Scientist: The target is a dinitrogenase iron-molybdenum cofactor biosynthesis protein from Syntrophomonadaceae: MRIAVAREGDMVSEHFGHCEQFVLFDVEGTNVTNMTTVDNPGHQPGFLPGFLKDKGVDVVIAGGMGPKAVELFQSLGIKTITGVRGSIRGAVEAYVAGELKGTGEVCDHHGGHDCEHR

The starting design is a 92-residue minibinder: SKRRKKLEKELRKLVKQLNFIAHKVFHGDDEGAEEFLKKPVSDKQLNMAISMVGSKELMKAIHKIVKKYEPKYAKRFKKIVKKIRKILKKLQ

Predicted starting complex, target first:
Amino acid sequence: MRIAVAREGDMVSEHFGHCEQFVLFDVEGTNVTNMTTVDNPGHQPGFLPGFLKDKGVDVVIAGGMGPKAVELFQSLGIKTITGVRGSIRGAVEAYVAGELKGTGEVCDHHGGHDCEHR
Amino acid sequence: SKRRKKLEKELRKLVKQLNFIAHKVFHGDDEGAEEFLKKPVSDKQLNMAISMVGSKELMKAIHKIVKKYEPKYAKRFKKIVKKIRKILKKLQ
Repeated sequence: MRIAVAREGDMVSEHFGHCEQFVLFDVEGTNVTNMTTVDNPGHQPGFLPGFLKDKGVDVVIAGGMGPKAVELFQSLGIKTITGVRGSIRGAVEAYVAGELKGTGEVCDHHGGHDCEHR
Repeated sequence: SKRRKKLEKELRKLVKQLNFIAHKVFHGDDEGAEEFLKKPVSDKQLNMAISMVGSKELMKAIHKIVKKYEPKYAKRFKKIVKKIRKILKKLQ
């Protein structure tokens, strides 16, 4: 299994499409067996999910991601986990332990239904 | 070669149009999309597009999203991808 984490500094990036790099973790069971870093290939809308698919990515972890990018990942059979904060390694370790929670919703907010439903 | 340079120039033109459609679909920003038409396609952008257009799975997935959110560009998107693939066959 290969997990990509959107990177900004030492942390999970709030911005999937504009992060500095992706960190690719190879995982067997709960063991991280390899880690590589690839630069974000640049700002070409719609191509990042394909770029990560070509890298053999099965799961993407980010702080934020646009809803159409999530839809494209889903069409490619790539799981997305958004709303993730903290260190990159901590996020991966939490994921393989079954403890990482992402929102999965476009509008995960407190106290209302004024989110844009579409 | 002269032929290769001519085909690469045509490829850059088609990739520019592809990026325009993708920007319209994924960002919905008319001015941002128009900027793709004004600027030349870099070598990095060209190589990325060549790689991505070679993936039938990715192109089908993107085409599905284009049809859903910007249906007036769906046929044009498909034609551009076909033209790019044709040129790539010529370049081997």

Where do they meet?

Colleague: At the target's loop from P41 to G46 and the neighboring helical surface, including F47, G50, K68, E71, L72 and L76. All structures and binding effects here come from computation, not measurement. Each round makes replacements in the template, the best binder so far.

Scientist: First is I65L. I65, in the binder's fourth helix, rests against target E71 and L72. Where does the variant stand relative to the template?

Colleague: Ahead in predicted binding, so it becomes the template. L65 touches the same residues, while contacts along the target loop shift. Leucine branches farther from the backbone, which may suit both the helix and this surface.

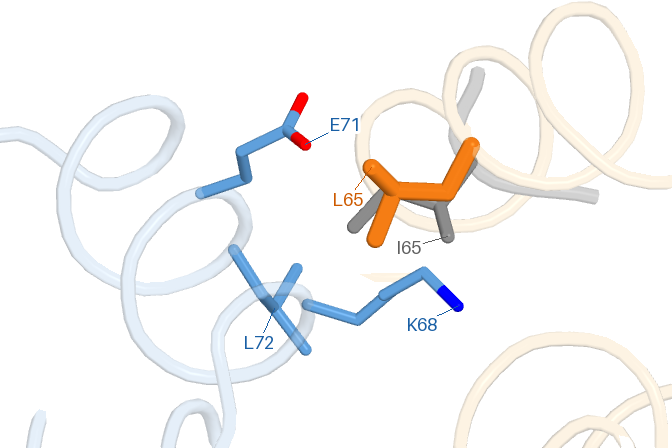
I65L beside target K68, E71 and L72, with the old side chain gray, the new one orange and target residues blue. Only one of the repeated predictions is pictured each time, with dashes for its possible hydrogen bonds; the discussion ignores those that don't recur across predictions.

Scientist: In the binder's first helix, V25 hydrogen-bonds through its backbone to target K68; in the fourth, E57 lies against target L76. Which way does V25I/E57L push binding?

Colleague: Nowhere, by prediction, and the template stays. I25 keeps the bond and adds packing on target K68, and L57 still meets L76. Extra nonpolar bulk here seems to buy little.

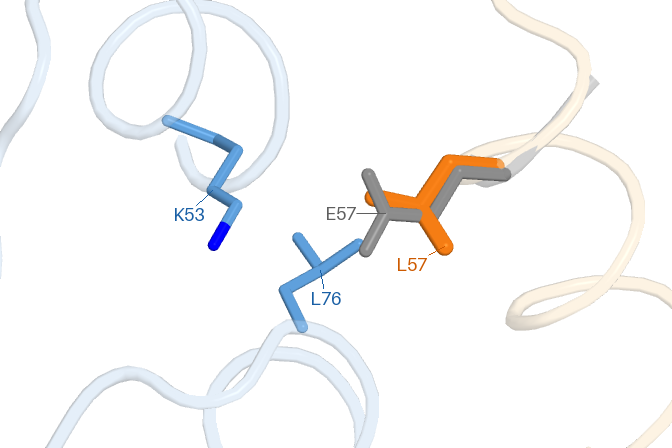
E57L with target K53 and L76.

Scientist: Binder H23 only grazes target P45. Does H23I sacrifice binding strength?

Colleague: No, predicted strength is preserved, with no new template. Isoleucine also just grazes the proline, so the position probably contributes little.

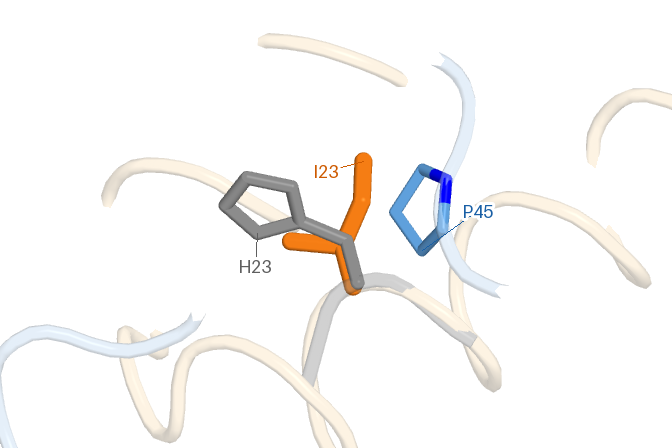
H23I near target P45.

Scientist: A49, in the binder's third helix, brushes target Q44, and L65 sits on target E71 and L72. How does A49E/L65A stack up?

Colleague: Far behind in the predictions. E49 still only brushes Q44, A65 has no steady contact, and binder N19 and K44 lose hydrogen bonds to the target loop. Removing leucine's packing is a likely cause, though the new charge could contribute.

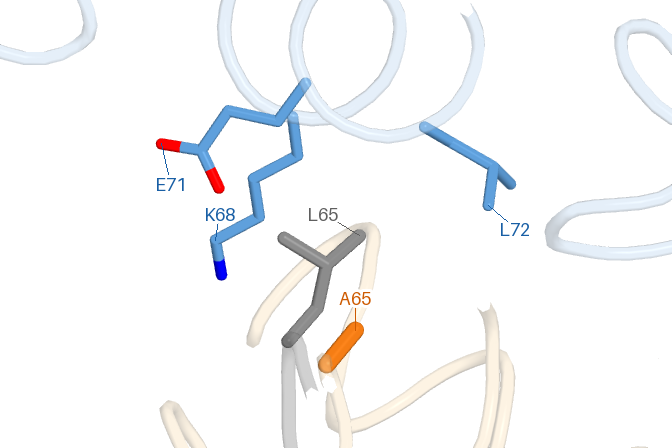
L65A with target K68, E71 and L72.

Scientist: Binder H27 hardly reaches target H109, and E57 leans on target L76. Were the binder to carry H27R/E57L, how would it fare?

Colleague: Likely on par, so the template holds. R27 skims target G112 and H113, while L57 contacts target K53 and L76. Both positions appear peripheral.

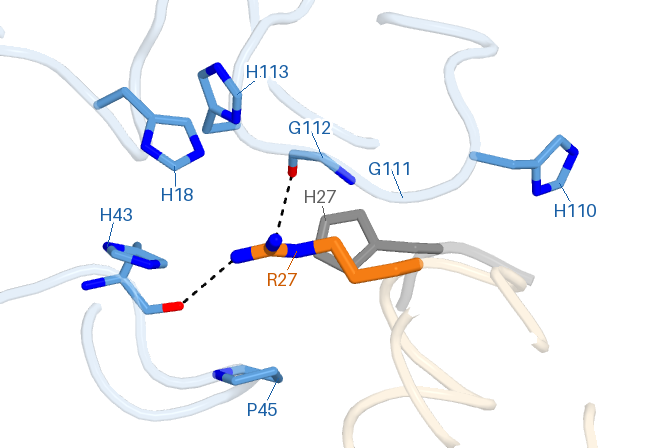
H27R amid target residues including H43, P45, G112 and H113.

Scientist: Binder I62 contacts target L72; Y69 lies against target K68 and E71, hydrogen-bonding to E71. Where does I62V/Y69F stand?

Colleague: Behind the template, as modelled. The packing partners remain, but phenylalanine lacks the hydroxyl for that bond, and valine offers less nonpolar surface. Either could explain the drop.

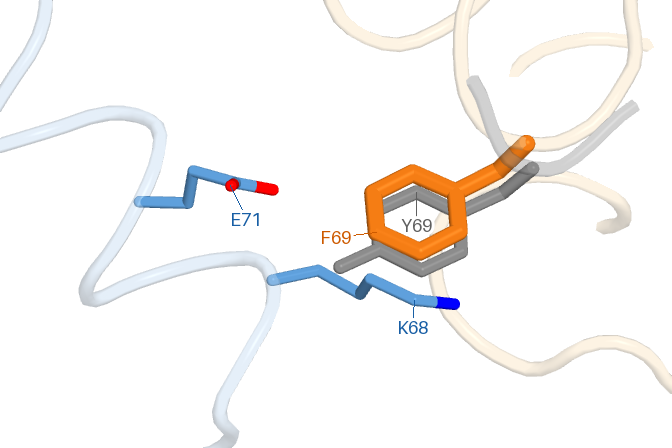
Y69F with target K68 and E71.

Scientist: Back to binder H27 and its faint contact with target H109. In which direction does H27E move binding?

Colleague: Predicted binding stays put, as does the template. E27 only skims target H43 and H109. With either charge tolerated, electrostatics here probably matter little.

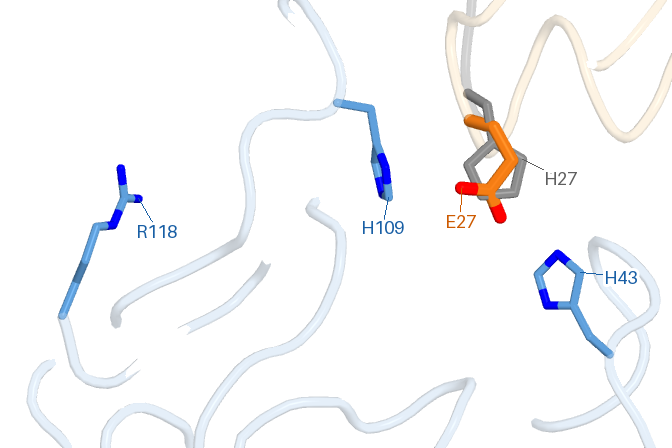
H27E near target H43, H109 and R118.

Scientist: Binder F26 nestles among target P45, G46, K68 and L72, and E57 touches target L76. Does F26N/E57A cost binding strength?

Colleague: Yes, a great deal, by prediction. N26 retains only P45, and A57 scarcely reaches L76. I suspect the lost ring, which bridges the target's loop and helix, but the replacements aren't separated.

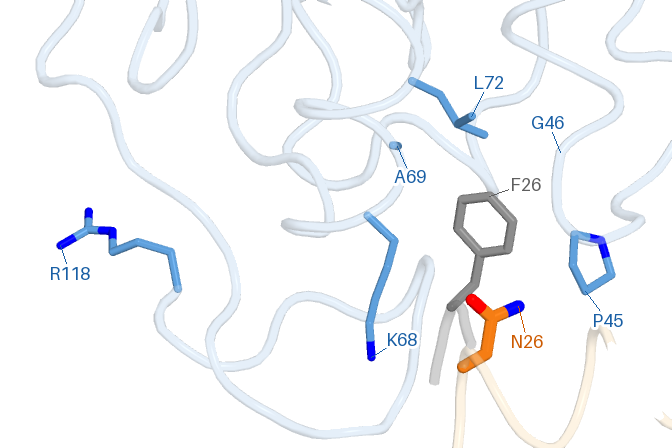
F26N with target P45, G46, K68 and L72.

Scientist: Binder L65 meets target E71 and L72, and the binder's own K68 forms a salt bridge with that E71. How does L65F/K68Q compare?

Colleague: It is predicted to fall far behind. F65 adds contact with the target's K68, but neutral Q68 loses the salt bridge, and binder K44 loses its hydrogen bond to the loop. The missing charge, an oversized ring, or both may be responsible.

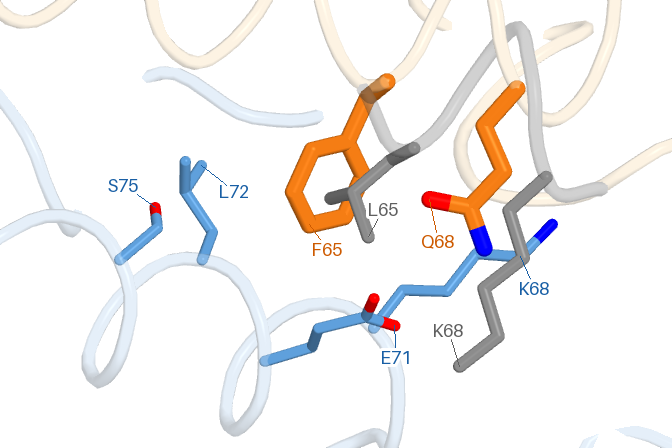
L65F/K68Q facing target K68, E71, L72 and S75.

Scientist: Binder F26 spans target P45, G46, K68 and L72, while A49 brushes target Q44. How would a binder with F26V/A49S fare?

Colleague: Likely worse than the template. S49 gains a hydrogen bond to Q44, but V26 reaches only G46. Both variants lacking the ring decline, which suggests its breadth matters, though neither changes it alone.

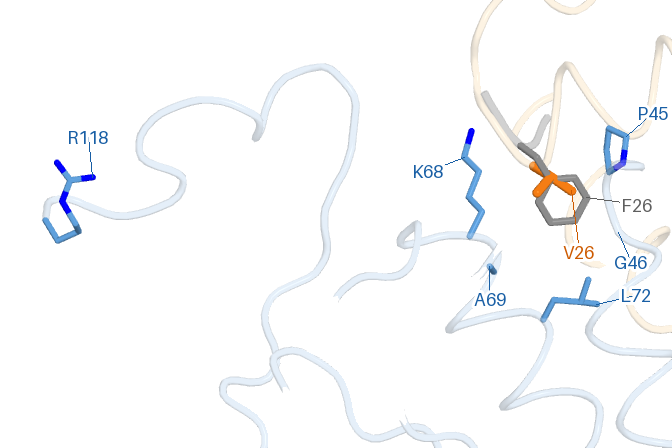
F26V with target P45, G46, K68 and L72.

Scientist: K44, in the binder's third helix, hydrogen-bonds to the backbone of target P41. Where does K44N stand?

Colleague: Level in the predictions, so it isn't adopted. Asparagine makes the same bond, suggesting that a donor suffices without the charge.

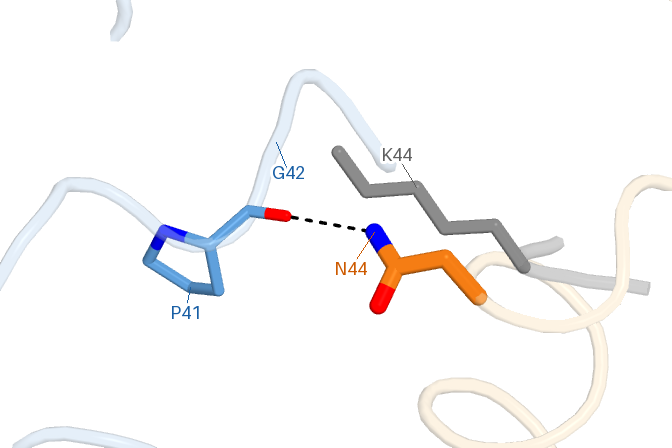
K44N beside target P41 and G42.

Scientist: Binder H27 still barely meets target H109. Which way does H27W take binding?

Colleague: Neither way, as computed, and the template is unchanged. W27 lies against target H43, Q44 and P45 and makes a backbone hydrogen bond with H109. The contacts don't explain the lack of gain.

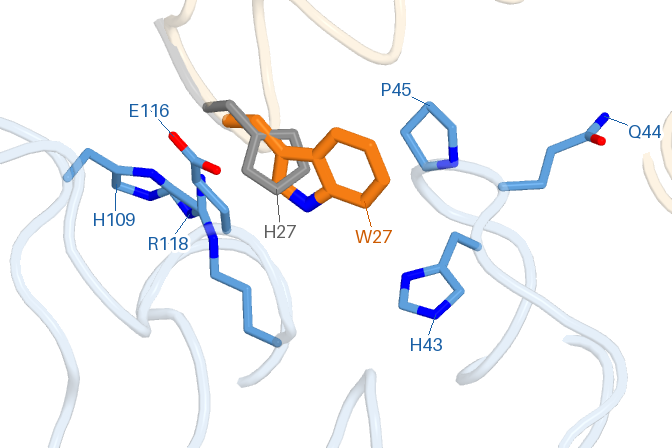
H27W with target H43, Q44, P45 and H109.

Scientist: In the binder's first helix, A22 grazes target P45 and K24 has no steady target contact. Does A22M/K24L give up binding strength?

Colleague: No, predicted strength improves, making this the template, with L65 retained. M22 settles onto P45, plausibly covering its nonpolar ring. L24 remains off the target but might affect the helix, so the credit can't be divided.

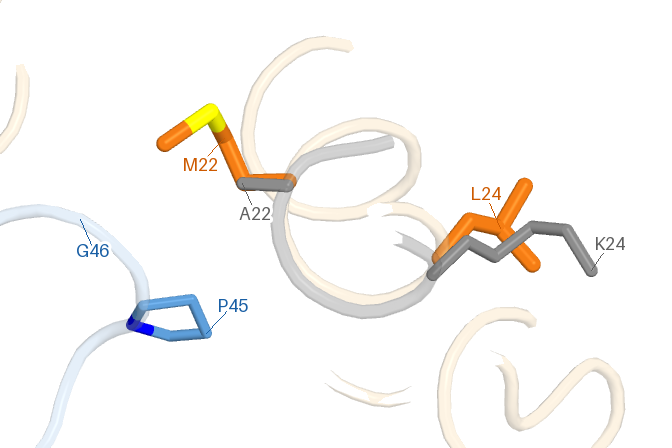
A22M/K24L near target P45 and G46.

Scientist: Binder H23 skims target P45, and I62 touches target L72. How does H23W/I62L stack up against this template?

Colleague: Behind it, by prediction. W23 presses on P45 and L62 adds target G46, but binder N19 loses its hydrogen bond to target Q44. The new shapes may disturb the fit around the loop.

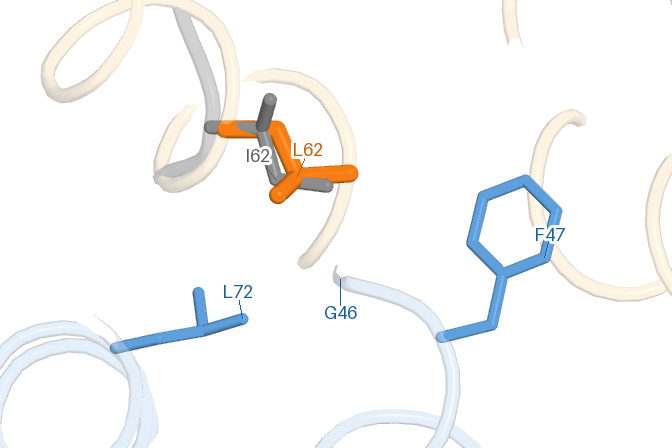
I62L with target G46, F47 and L72.

Scientist: L58, in the binder's fourth helix, contacts target G50 and L72. Were it replaced, as L58I, how would the binder fare?

Colleague: Likely worse. I58 keeps G50 but loses L72, and binder M48 loses contact with target Q44. Despite gains elsewhere, isoleucine's earlier branch apparently spans this gap less well.

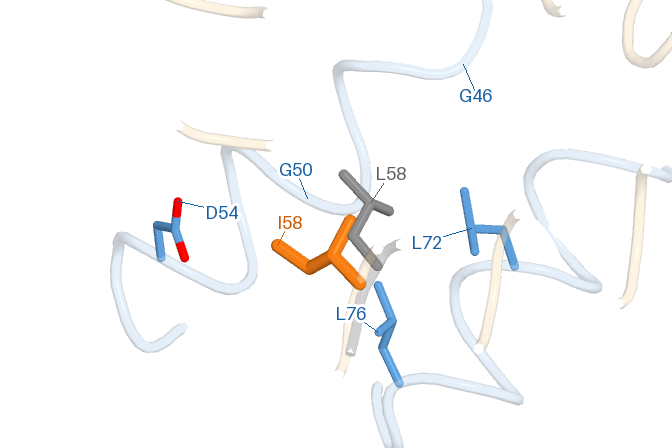
L58I among target G46, G50, L72 and L76.

Scientist: Binder M22 covers target P45. Where does M22G stand?

Colleague: Behind the template in predicted binding. Glycine hardly touches P45, and binder N19 loses its bond to target Q44. This supports a role for methionine's packing, although glycine can also destabilize a helix.

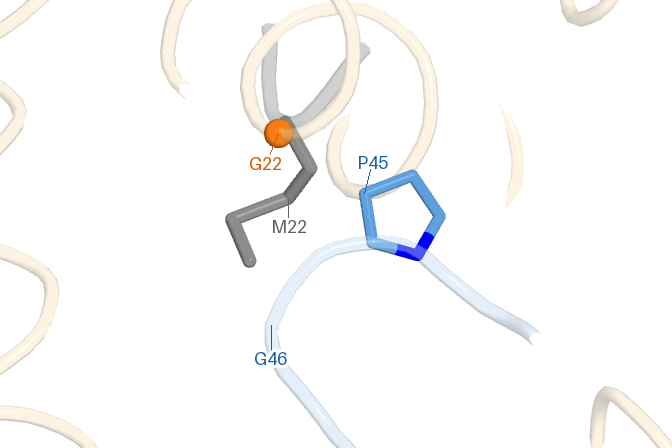
M22G with target P45 and G46.

Scientist: Which design is best overall?

Colleague: The one carrying A22M/K24L/I65L, predicted to bind far better than the start, with a confidently modelled interface: SKRRKKLEKELRKLVKQLNFIMHLVFHGDDEGAEEFLKKPVSDKQLNMAISMVGSKELMKAIHKLVKKYEPKYAKRFKKIVKKIRKILKKLQ

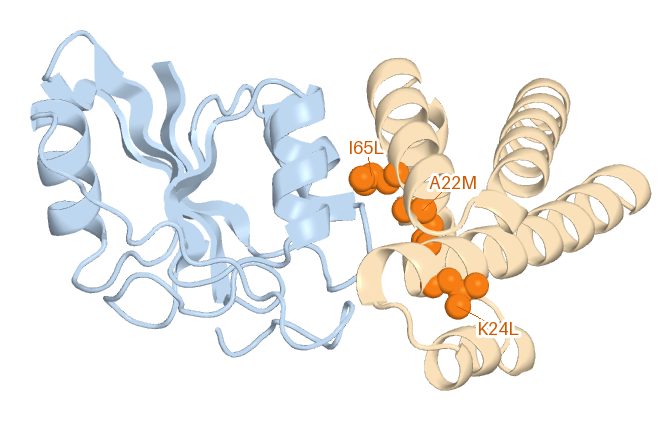
The final complex, with the target pale blue, the binder pale orange and side chains that differ from the start as orange spheres.

Scientist: So what does this target want from a binder?

Colleague: The predictions favor well-fitted nonpolar side chains over target P45 and L72: methionine at binder position 22, phenylalanine at 26, and leucine at 58 and 65. They also favor keeping binder I62, along with K68 and Y69 as polar partners for target E71, though these, like F26, change only in paired replacements. Binder M48 and M52 cover target F47 and N19 bonds to target Q44, but none is varied. Position 44 accepts either lysine or asparagine as a donor.

Avoid shrinking binder positions 22, 26 or 65, or putting isoleucine at 58. Positions 27 and 57 appear tolerant, and extra contacts there bring no predicted gain.